# Fitting a minibinder to a DUF541 strand and helix

The target is a DUF541 domain-containing protein from Herpotrichiellaceae, possibly just one domain of it.

Target sequence: MVPVPTVIRIEGSATISTLAERAALVVQISDSGYDKDQVSKNVLDTVTNLQAQLDSLCPRLDNGEGDISPTAPVSFYSISSLSTSSRNQRDDDPDDYSYDDIGPSAANKRPHREVFTARTSVDIRFRDFVKLGELVAQLSSTPYVNITGVTWKLTDDTQDALADQARMNALRQTIRRANSYAEVIGRTASVVPVKIEDASQYRPTGRIKQTARKAAAPMSVGGGIDFEPQTMDVTATLDVEFHAE

Starting minibinder: DDDDEDPMRVKFKISKVIIEDPGIRFFFVFRDDGEVVFHVYSSDDSDDEAEEVREILQRLLREIRRSNREDRR

This is the structural model for those sequences.
């Protein structure tokens, strides 16, 4: 006669907190106006100037492969294709419209000025946050530039390593807790894990919104914006079923 | 690289515990949203046996709550 085992099922999460390793900056560059060529030139000149600065922050190794130096202040950047679009800007002068033509729909048949918009974006990954502050301060006074903020990130290698550590810690702790609960109910302290499931749900990676401190713009004597890396959390969640006999 | 990067903090939290014990004949559920449920399967409800089950369940609940408080620190 074999006794029926006690079933203990625990869902637990382990979280590892570390400082961000990279800052992601998205720089939007755009202009609008009535002269398509001038709008495109303004955006292109701005992006070309920014690219020259970024190239100086991405020194390459002299190893024949052109790899960016692992100590470069900018670990990576990319520039999107220049995009142009147009829209019609309504003329508020009604003298061009006669209400007796074909009724109300005829009031809208005369678009009057075409407005062109050129835009591109630059995605930048900073390793050196002092250089980030210097560039952001410069860009805040640069025409055609809009910055939407800084996103803190871990490298993929760090994310993967910490996820593995978090899973190991979560498993160790659920075993420890299951043994404790088995003892409280008068079973053996040596539980047997019989099923281990990753209970993590899909969630955005590398996005932290808790106490994230956005770059405040108080004037400092150093003339730059001080960016402090945010604490990043890596969490693993396990659902573990145990038998205690 | 342990230079005050004590940012490498590992915290553990229990969000769910489910226990089914045929020997004592109860089923227990804890969730971190505040749900606590238990059932006793036996209809034999002597005062001593009911008190023993209640004591076990209270100890389980205290242990789970202690674990979650410690992991916050």
């Amino acid at each position: 006669m074999v006794p029926v085992p006690t079933v203990i099922r625990i869902e637990g999460s382990a979280t590892i907190s570390t400082l961000a390793e990279r800052a992601a900056l998205v720089v939007q560059i755009s202009d609008s106006g009535y002269d398509k060529d001038q709008v495109s030139k303004n955006v292109l000149d701005t992006v070309t100037n920014l690219q020259a600065q970024l190239d100086s922050l991405c020194p390459r190794l002299d190893n024949g492969e052109g790899d960016i130096s692992p100590t470069a202040p900018v670990s990576f950047y990319s520039i999107s294709s220049l995009s142009t679009s147009s829209r019609n800007q309504r003329d508020d002068d009604p003298d061009d419209y006669s209400y007796d033509d074909i009724g109300p729909s005829a009031a809208n048949k005369r678009p009057h000025r075409e407005v062109f918009t050129a835009r591109t974006s630059v995605d930048i990954r900073f390793r050196d946050f002092v250089k980030l502050g210097e560039l952001v301060a410069q860009l805040s006074s640069t025409p055609y530039v809009n910055i939407t903020g800084v996103t803190w990130k871990l490298t993929d290698d760090t994310q993967d390593a910490l996820a593995d550590q978090a899973r190991m810690n979560a498993l160790r702790q659920t075993i420890r807790r299951a043994n404790s609960y088995a003892e409280v109910i008068g079973r053996t302290a040596s539980v047997v894990p019989v099923k281990i499931e990753d209970a993590s749900q899909y969630r955005p990676t590398g996005r932290i919104k808790q106490t994230a401190r956005k770059a405040a713009a108080p004037m400092s004597v150093g003339g730059g914006i001080d960016f402090e890396p945010q604490t990043m959390d890596v969490t693993a969640t396990l659902d573990v079923e145990f038998h205690a006999e | 690289d342990d230079d005050d990067e004590d940012p490498m903090r590992v915290k553990f939290k229990i969000s769910k515990v489910i226990i089914e014990d045929p020997g004592i004949r109860f089923f227990f559920v804890f969730r971190d949203d505040g749900e606590v449920v238990f059932h006793v399967y036996s209809s034999d409800d002597s005062d001593d046996e009911a008190e023993e089950v209640r004591e076990i369940l209270q100890r389980l609940l205290r242990e789970i709550r202690r674990s979650n408080r410690e992991d916050r620190r």

The binder's first strand lies alongside the target's Val7 to Ser17, joined by backbone hydrogen bonds. The binder's helix rests against a target helix bearing Arg177, Tyr181, Val184 and Ile185. All structures and binding effects here are computed, not measured.

Each design swaps residues in the best binder so far, the incumbent, and is compared with it.

## Design 1

We begin with histidine in place of Phe12, phenylalanine in place of Ile14 and asparagine in place of Leu60. Phe12 spans the target's strand and helix, Ile14 touches target Arg177, and Leu60 covers target Tyr181, Val184 and Ile185.

Here the swaps sharply lower predicted binding. No reliable pose emerges. Polar asparagine probably suits that greasy patch poorly, though any swap could contribute.

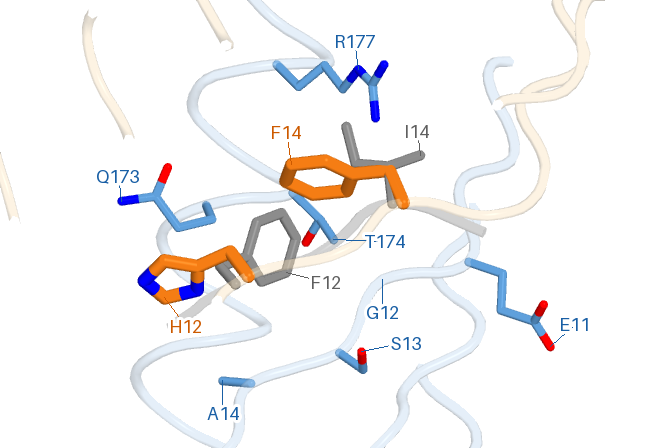
His12 and Phe14 near target Gly12, Gln173 and Arg177, with old side chains gray, new ones orange and target residues blue. These views use one predicted model apiece and draw its polar contacts as dashes; the description keeps to bonds found in a majority of the models.

## Design 2

Next come histidine in place of Pro7, threonine in place of Phe12 and glutamine in place of Ile56. Pro7 makes a backbone hydrogen bond to target Thr18, and Ile56 leans on target Ile185.

If I had to sum up the prediction, it'd be much worse. His7 loses the bond, Thr12 packs only against target Ala14 and Gln173, and Gln56 lets go. These losses may add up.

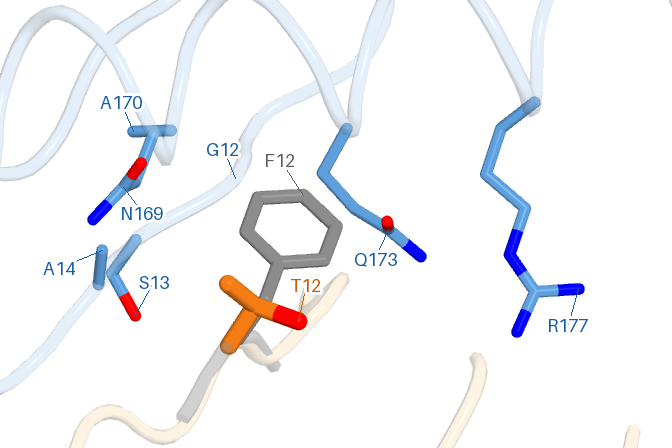
Thr12 with target Ala14, Gln173 and Arg177.

## Design 3

This design has methionine in place of Arg9 and leucine in place of Glu20, whose backbones bond to target Ser17 and Val7, respectively.

Under these swaps, predicted affinity holds steady. Both bonds survive, suggesting that neither charge matters much.

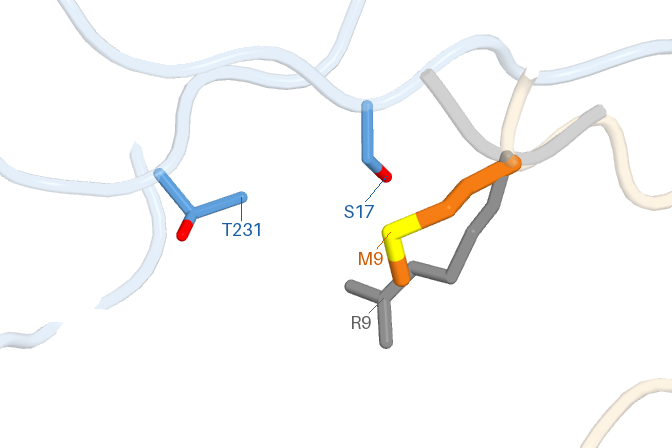
Met9 with target Ser17 and Thr231.

## Design 4

Now we have leucine in place of Phe12, and methionine in place of both Glu63 and Ile64, which touch target Tyr181.

The modelled interface is plausibly less stable. Leu12 no longer packs against the target's strand at Gly12 and Ser13. Met63 shifts to target Ser180 and Val184, while Met64 stays on the tyrosine. No single culprit stands out.

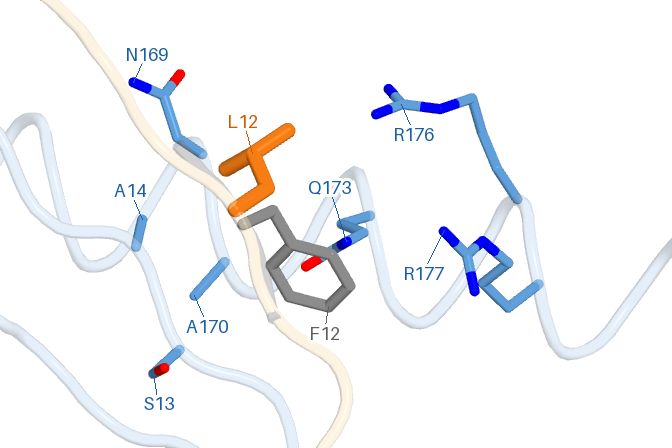
Leu12 with target Ala14, Asn169 and Gln173.

## Design 5

Take threonine in place of Val10, which touches target Ile16 and Asn169, and serine in place of Phe12.

Here the pair keeps predicted binding steady. Thr10 retains target Asn169, Ser12 touches only target Gln173, and binder Asp71 gains a hydrogen bond to that glutamine. The ring at 12 is apparently dispensable here, so its loss alone may not explain the earlier declines.

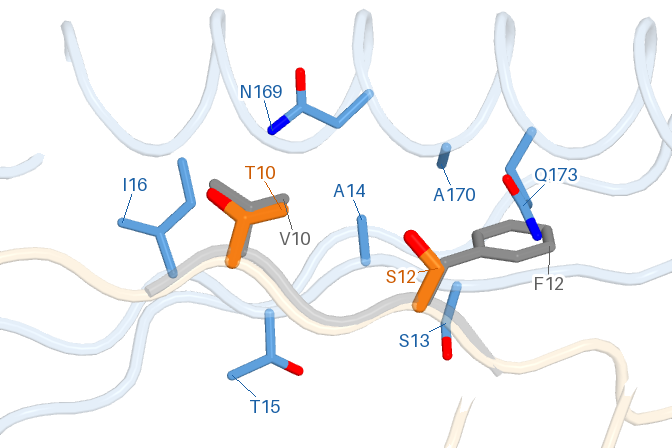
Thr10 and Ser12 with target Ile16, Asn169 and Gln173.

## Design 6

This one has alanine in place of Val17 and arginine in place of Leu60. Both originals press against target Tyr181.

In short, the prediction is far worse. The model cannot place the binder with confidence. Trimming one hydrophobic side chain and charging the other probably undermines packing around the tyrosine.

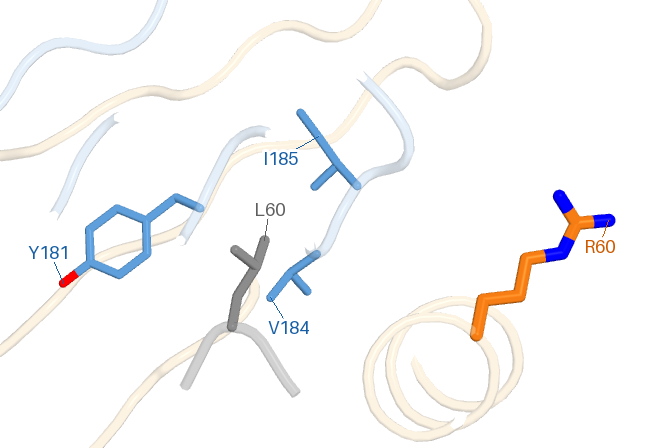
Arg60, laid onto the incumbent's pose, with target Tyr181, Val184 and Ile185.

## Design 7

Next are phenylalanine in place of Arg59, which rests on target Val184, and tryptophan in place of Leu60.

Under these swaps, expected affinity drops steeply. Phe59 finds no lasting contact, Trp60 misses target Tyr181, and binder Ile56 and Ser67 lose their packing. Tryptophan may be too bulky to let the helix settle.

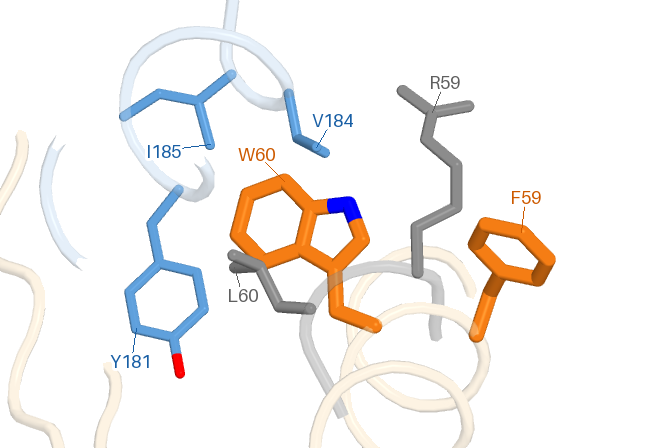
Phe59 and Trp60 with target Tyr181, Val184 and Ile185.

## Design 8

We try tyrosine in place of Asp2, which has no stable target contact, and leucine in place of Glu63, beside target Tyr181.

The modelled interface is plausibly more stable, making this the incumbent. Tyr2 stays free, while Leu63 keeps the tyrosine contact. Leucine likely suits the aromatic ring better than a carboxylate does, although the swaps are not separated.

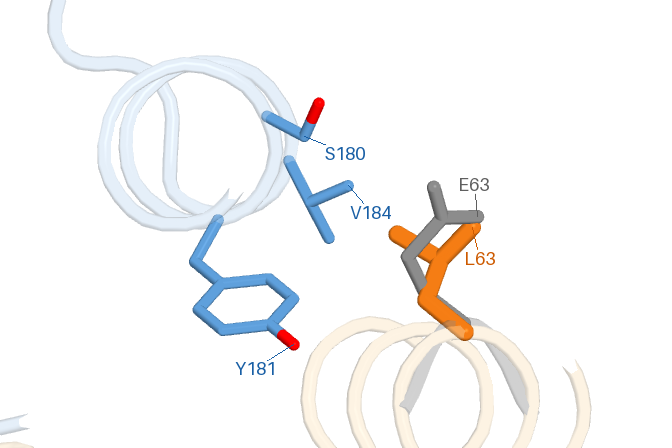
Leu63 with target Ser180, Tyr181 and Val184.

## Design 9

Now come histidine in place of Leu60 and asparagine in place of Leu63, two leucines that share target Tyr181.

Here predicted binding falls a long way. His60 keeps the tyrosine but gives up target Val184 and Ile185, and Asn63 disengages. Polar side chains again seem ill suited to this surface.

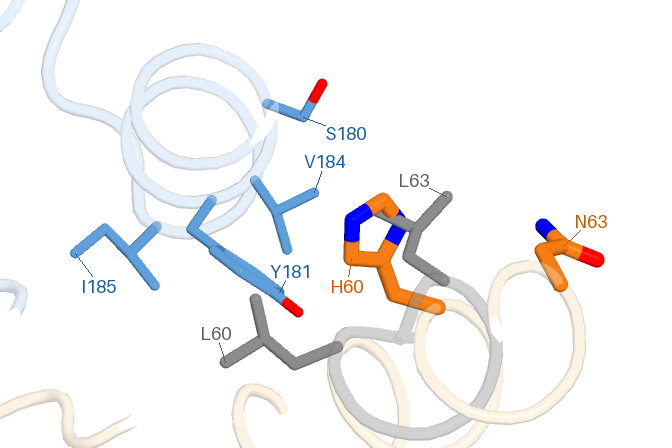
His60 and Asn63 with target Tyr181, Val184 and Ile185.

## Design 10

This design has alanine in place of Ile14, isoleucine in place of Val17 and glutamate in place of Asp32. Ile14 touches target Arg177, Val17 touches target Tyr181, and Asp32 has no lasting partner.

In a word, the prediction is better, and all three carry forward. Ala14 only grazes the target and Glu32 stays clear. Ile17 reaches both target Ile10 and Tyr181, and binder Ile19 joins it on the tyrosine. Fuller hydrophobic packing may outweigh the lost salt bridge between binder Lys16 and target Asp239.

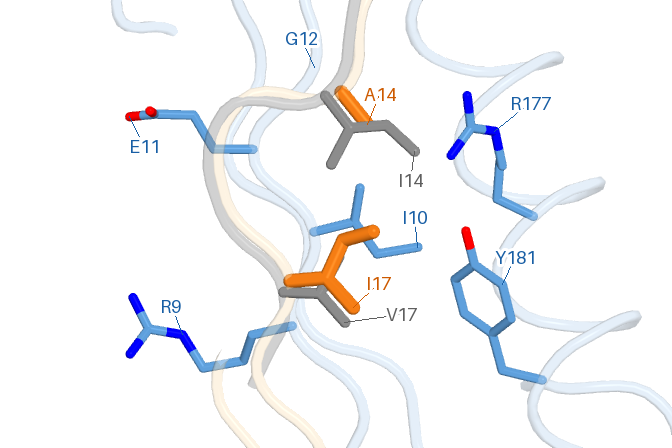
Ala14 and Ile17 with target Ile10, Arg177 and Tyr181.

## Design 11

Consider threonine in place of Lys11, whose backbone pairs with target Thr15, and glutamine in place of Phe12, which bridges the target's strand and helix.

Under this pair, predicted affinity goes down. Thr11 keeps its bond, and Gln12 touches target Gln173 and hydrogen-bonds to target Arg176. Binder Val10 loses its packing, however, so this end of the strand may sit less snugly.

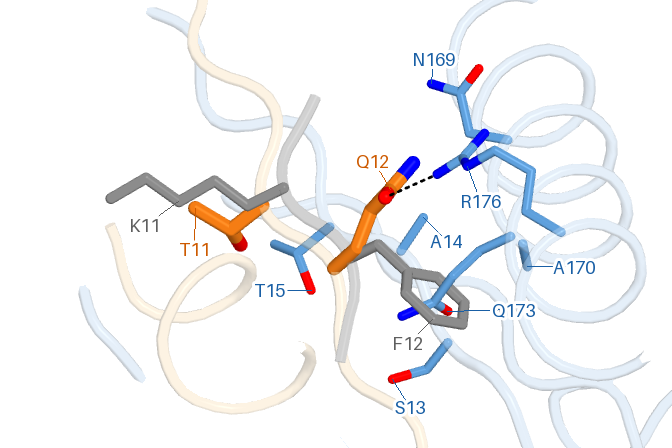
Thr11 and Gln12 with target Thr15, Gln173 and Arg176.

## Design 12

Next come alanine in place of Ile18, backbone-bonded to target Arg9, and glutamate in place of Phe26, which reaches target Ile185 from the binder's second strand.

The modelled interface is plausibly much less stable. Ala18 keeps the bond, but Glu26 loses the contact. Alanine favors strands less than isoleucine does, and a charge at 26 could unsettle the binder's own fold.

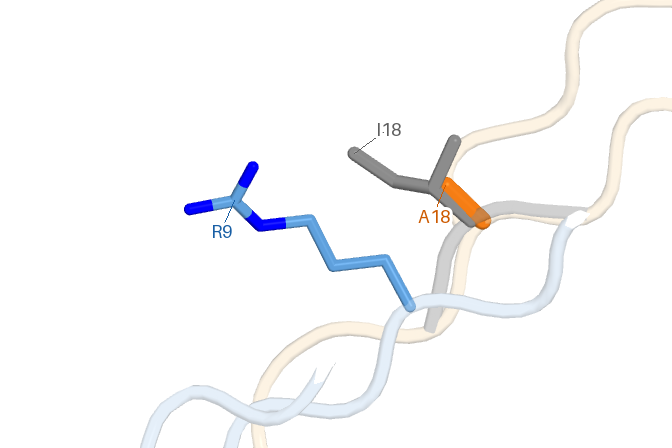
Ala18 with target Arg9.

## Design 13

We try histidine in place of Pro22, phenylalanine in place of Leu60 and asparagine in place of Asp71. Pro22 touches target Val4, Leu60 covers the hydrophobic patch, and Asp71 forms a salt bridge with target Arg177.

Here predicted binding stays level, and the incumbent remains. His22 and Asn71 merely brush the target, while Phe60 still covers target Tyr181, Val184 and Ile185. Position 60 seems to accept a nonpolar ring of this size.

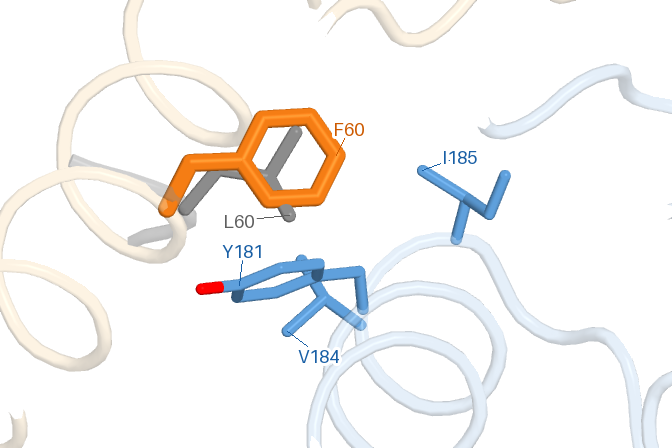
Phe60 with target Tyr181, Val184 and Ile185.

## Design 14

Now we have histidine in place of Ser15, which hydrogen-bonds to target Glu11, and tyrosine in place of Glu20, backbone-paired with target Val7.

My one-word summary of the prediction is better, so this becomes the incumbent. Both positions keep their backbone pairing. His15 lies across target Glu11, Gly12 and Ser13, hydrogen-bonding to the serine, and Tyr20 packs against the valine. The rings probably help by adding side-chain contact to the strand pairing.

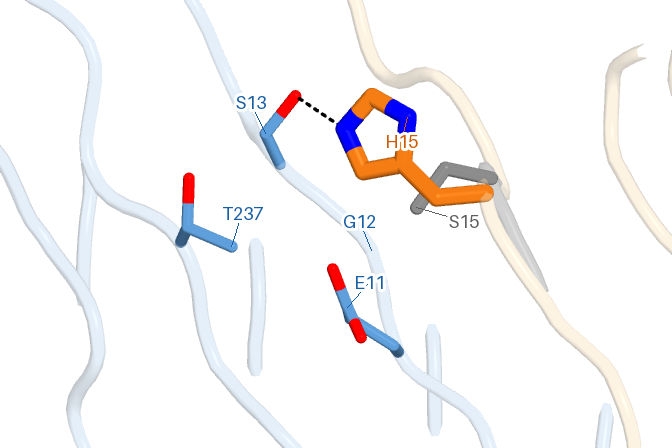
His15 with target Glu11, Gly12 and Ser13.

## Design 15

This one has asparagine in place of Asp21 and glutamine in place of Ser67. Asp21 bonds to target Thr6 and forms a salt bridge with target Arg187, while Ser67 touches target Arg177.

Under these swaps, expected affinity hardly moves, and neither is kept. Asn21 holds the threonine but loses the salt bridge, while Gln67 adds hydrogen bonds to target Ser180 and Tyr181. The changes may cancel, or both may matter little.

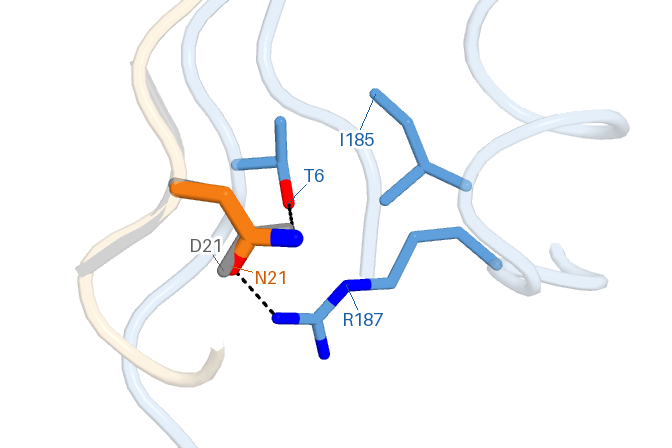
Asn21 with target Thr6, Ile185 and Arg187.

## Design 16

Take valine in place of Ile17, which touches target Ile10 and Tyr181, and threonine in place of Ile18, paired with target Arg9.

The modelled interface is plausibly less stable. Both positions keep those contacts, though binder Tyr20 slips off target Val7. The contacts explain little, but smaller side chains may support the strand less well.

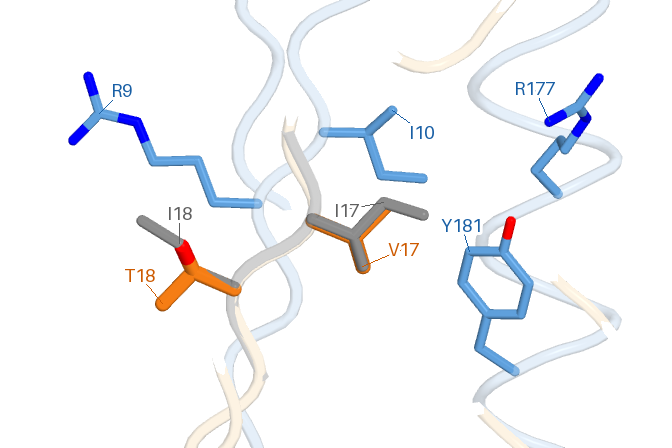
Val17 and Thr18 with target Arg9, Ile10 and Tyr181.

## Design 17

This design has leucine in place of Lys11, tryptophan in place of Phe12 and tyrosine in place of Leu63. Lys11 pairs with target Thr15, Phe12 nestles by target Gly12 and Ala170, and Leu63 touches target Ser180 and Tyr181.

Here the swaps greatly lower predicted binding. No dependable pose remains. The larger side chains may crowd the interface, but that is a guess.

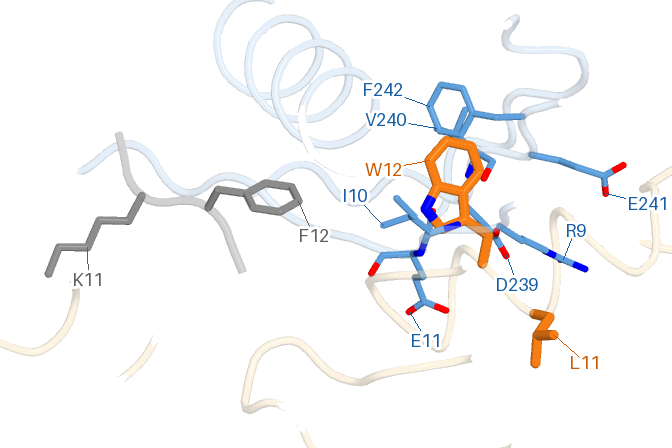
Leu11 and Trp12, laid onto the incumbent's pose, with target Arg9, Ile10, Glu11 and Asp239.

## What the target wants

The overall best is design 14, with a confidently modelled interface and far better predicted binding than the start. It carries Tyr2, Ala14, His15, Ile17, Tyr20, Glu32 and Leu63.

Final sequence: DYDDEDPMRVKFKAHKIIIYDPGIRFFFVFREDGEVVFHVYSSDDSDDEAEEVREILQRLLRLIRRSNREDRR

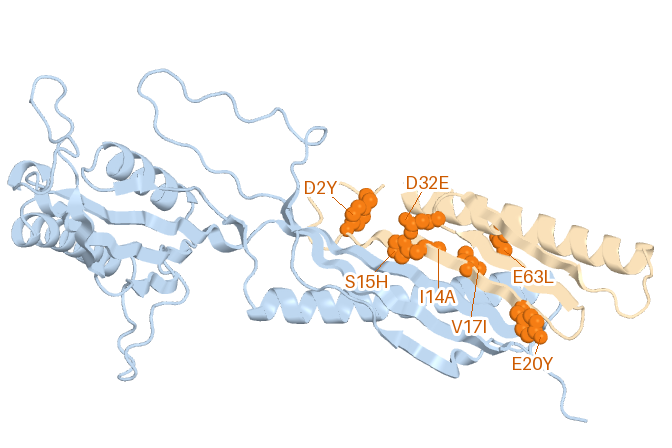
The final complex, target pale blue and binder pale orange, with changed side chains as orange spheres.

The predictions favor a binder strand paired along the target's Val7 to Ser17, with isoleucines at binder positions 17 and 18 and rings at 15 and 20. Phe12 is a sound default, though serine is tolerated alongside Thr10. Because swaps come in groups, these individual preferences are inferences.

They also favor hydrophobic cover over target Tyr181, Val184 and Ile185, supplied by binder positions 17, 19, 26, 56, 60, 63 and 64. Position 60 appears to want leucine or phenylalanine, and 63 leucine. The salt bridges from binder Asp21 and Asp71 look more negotiable.

The modelled results argue against polar or charged replacements in that hydrophobic cluster, tryptophan at binder positions 12 or 60, and smaller side chains at 17 and 18.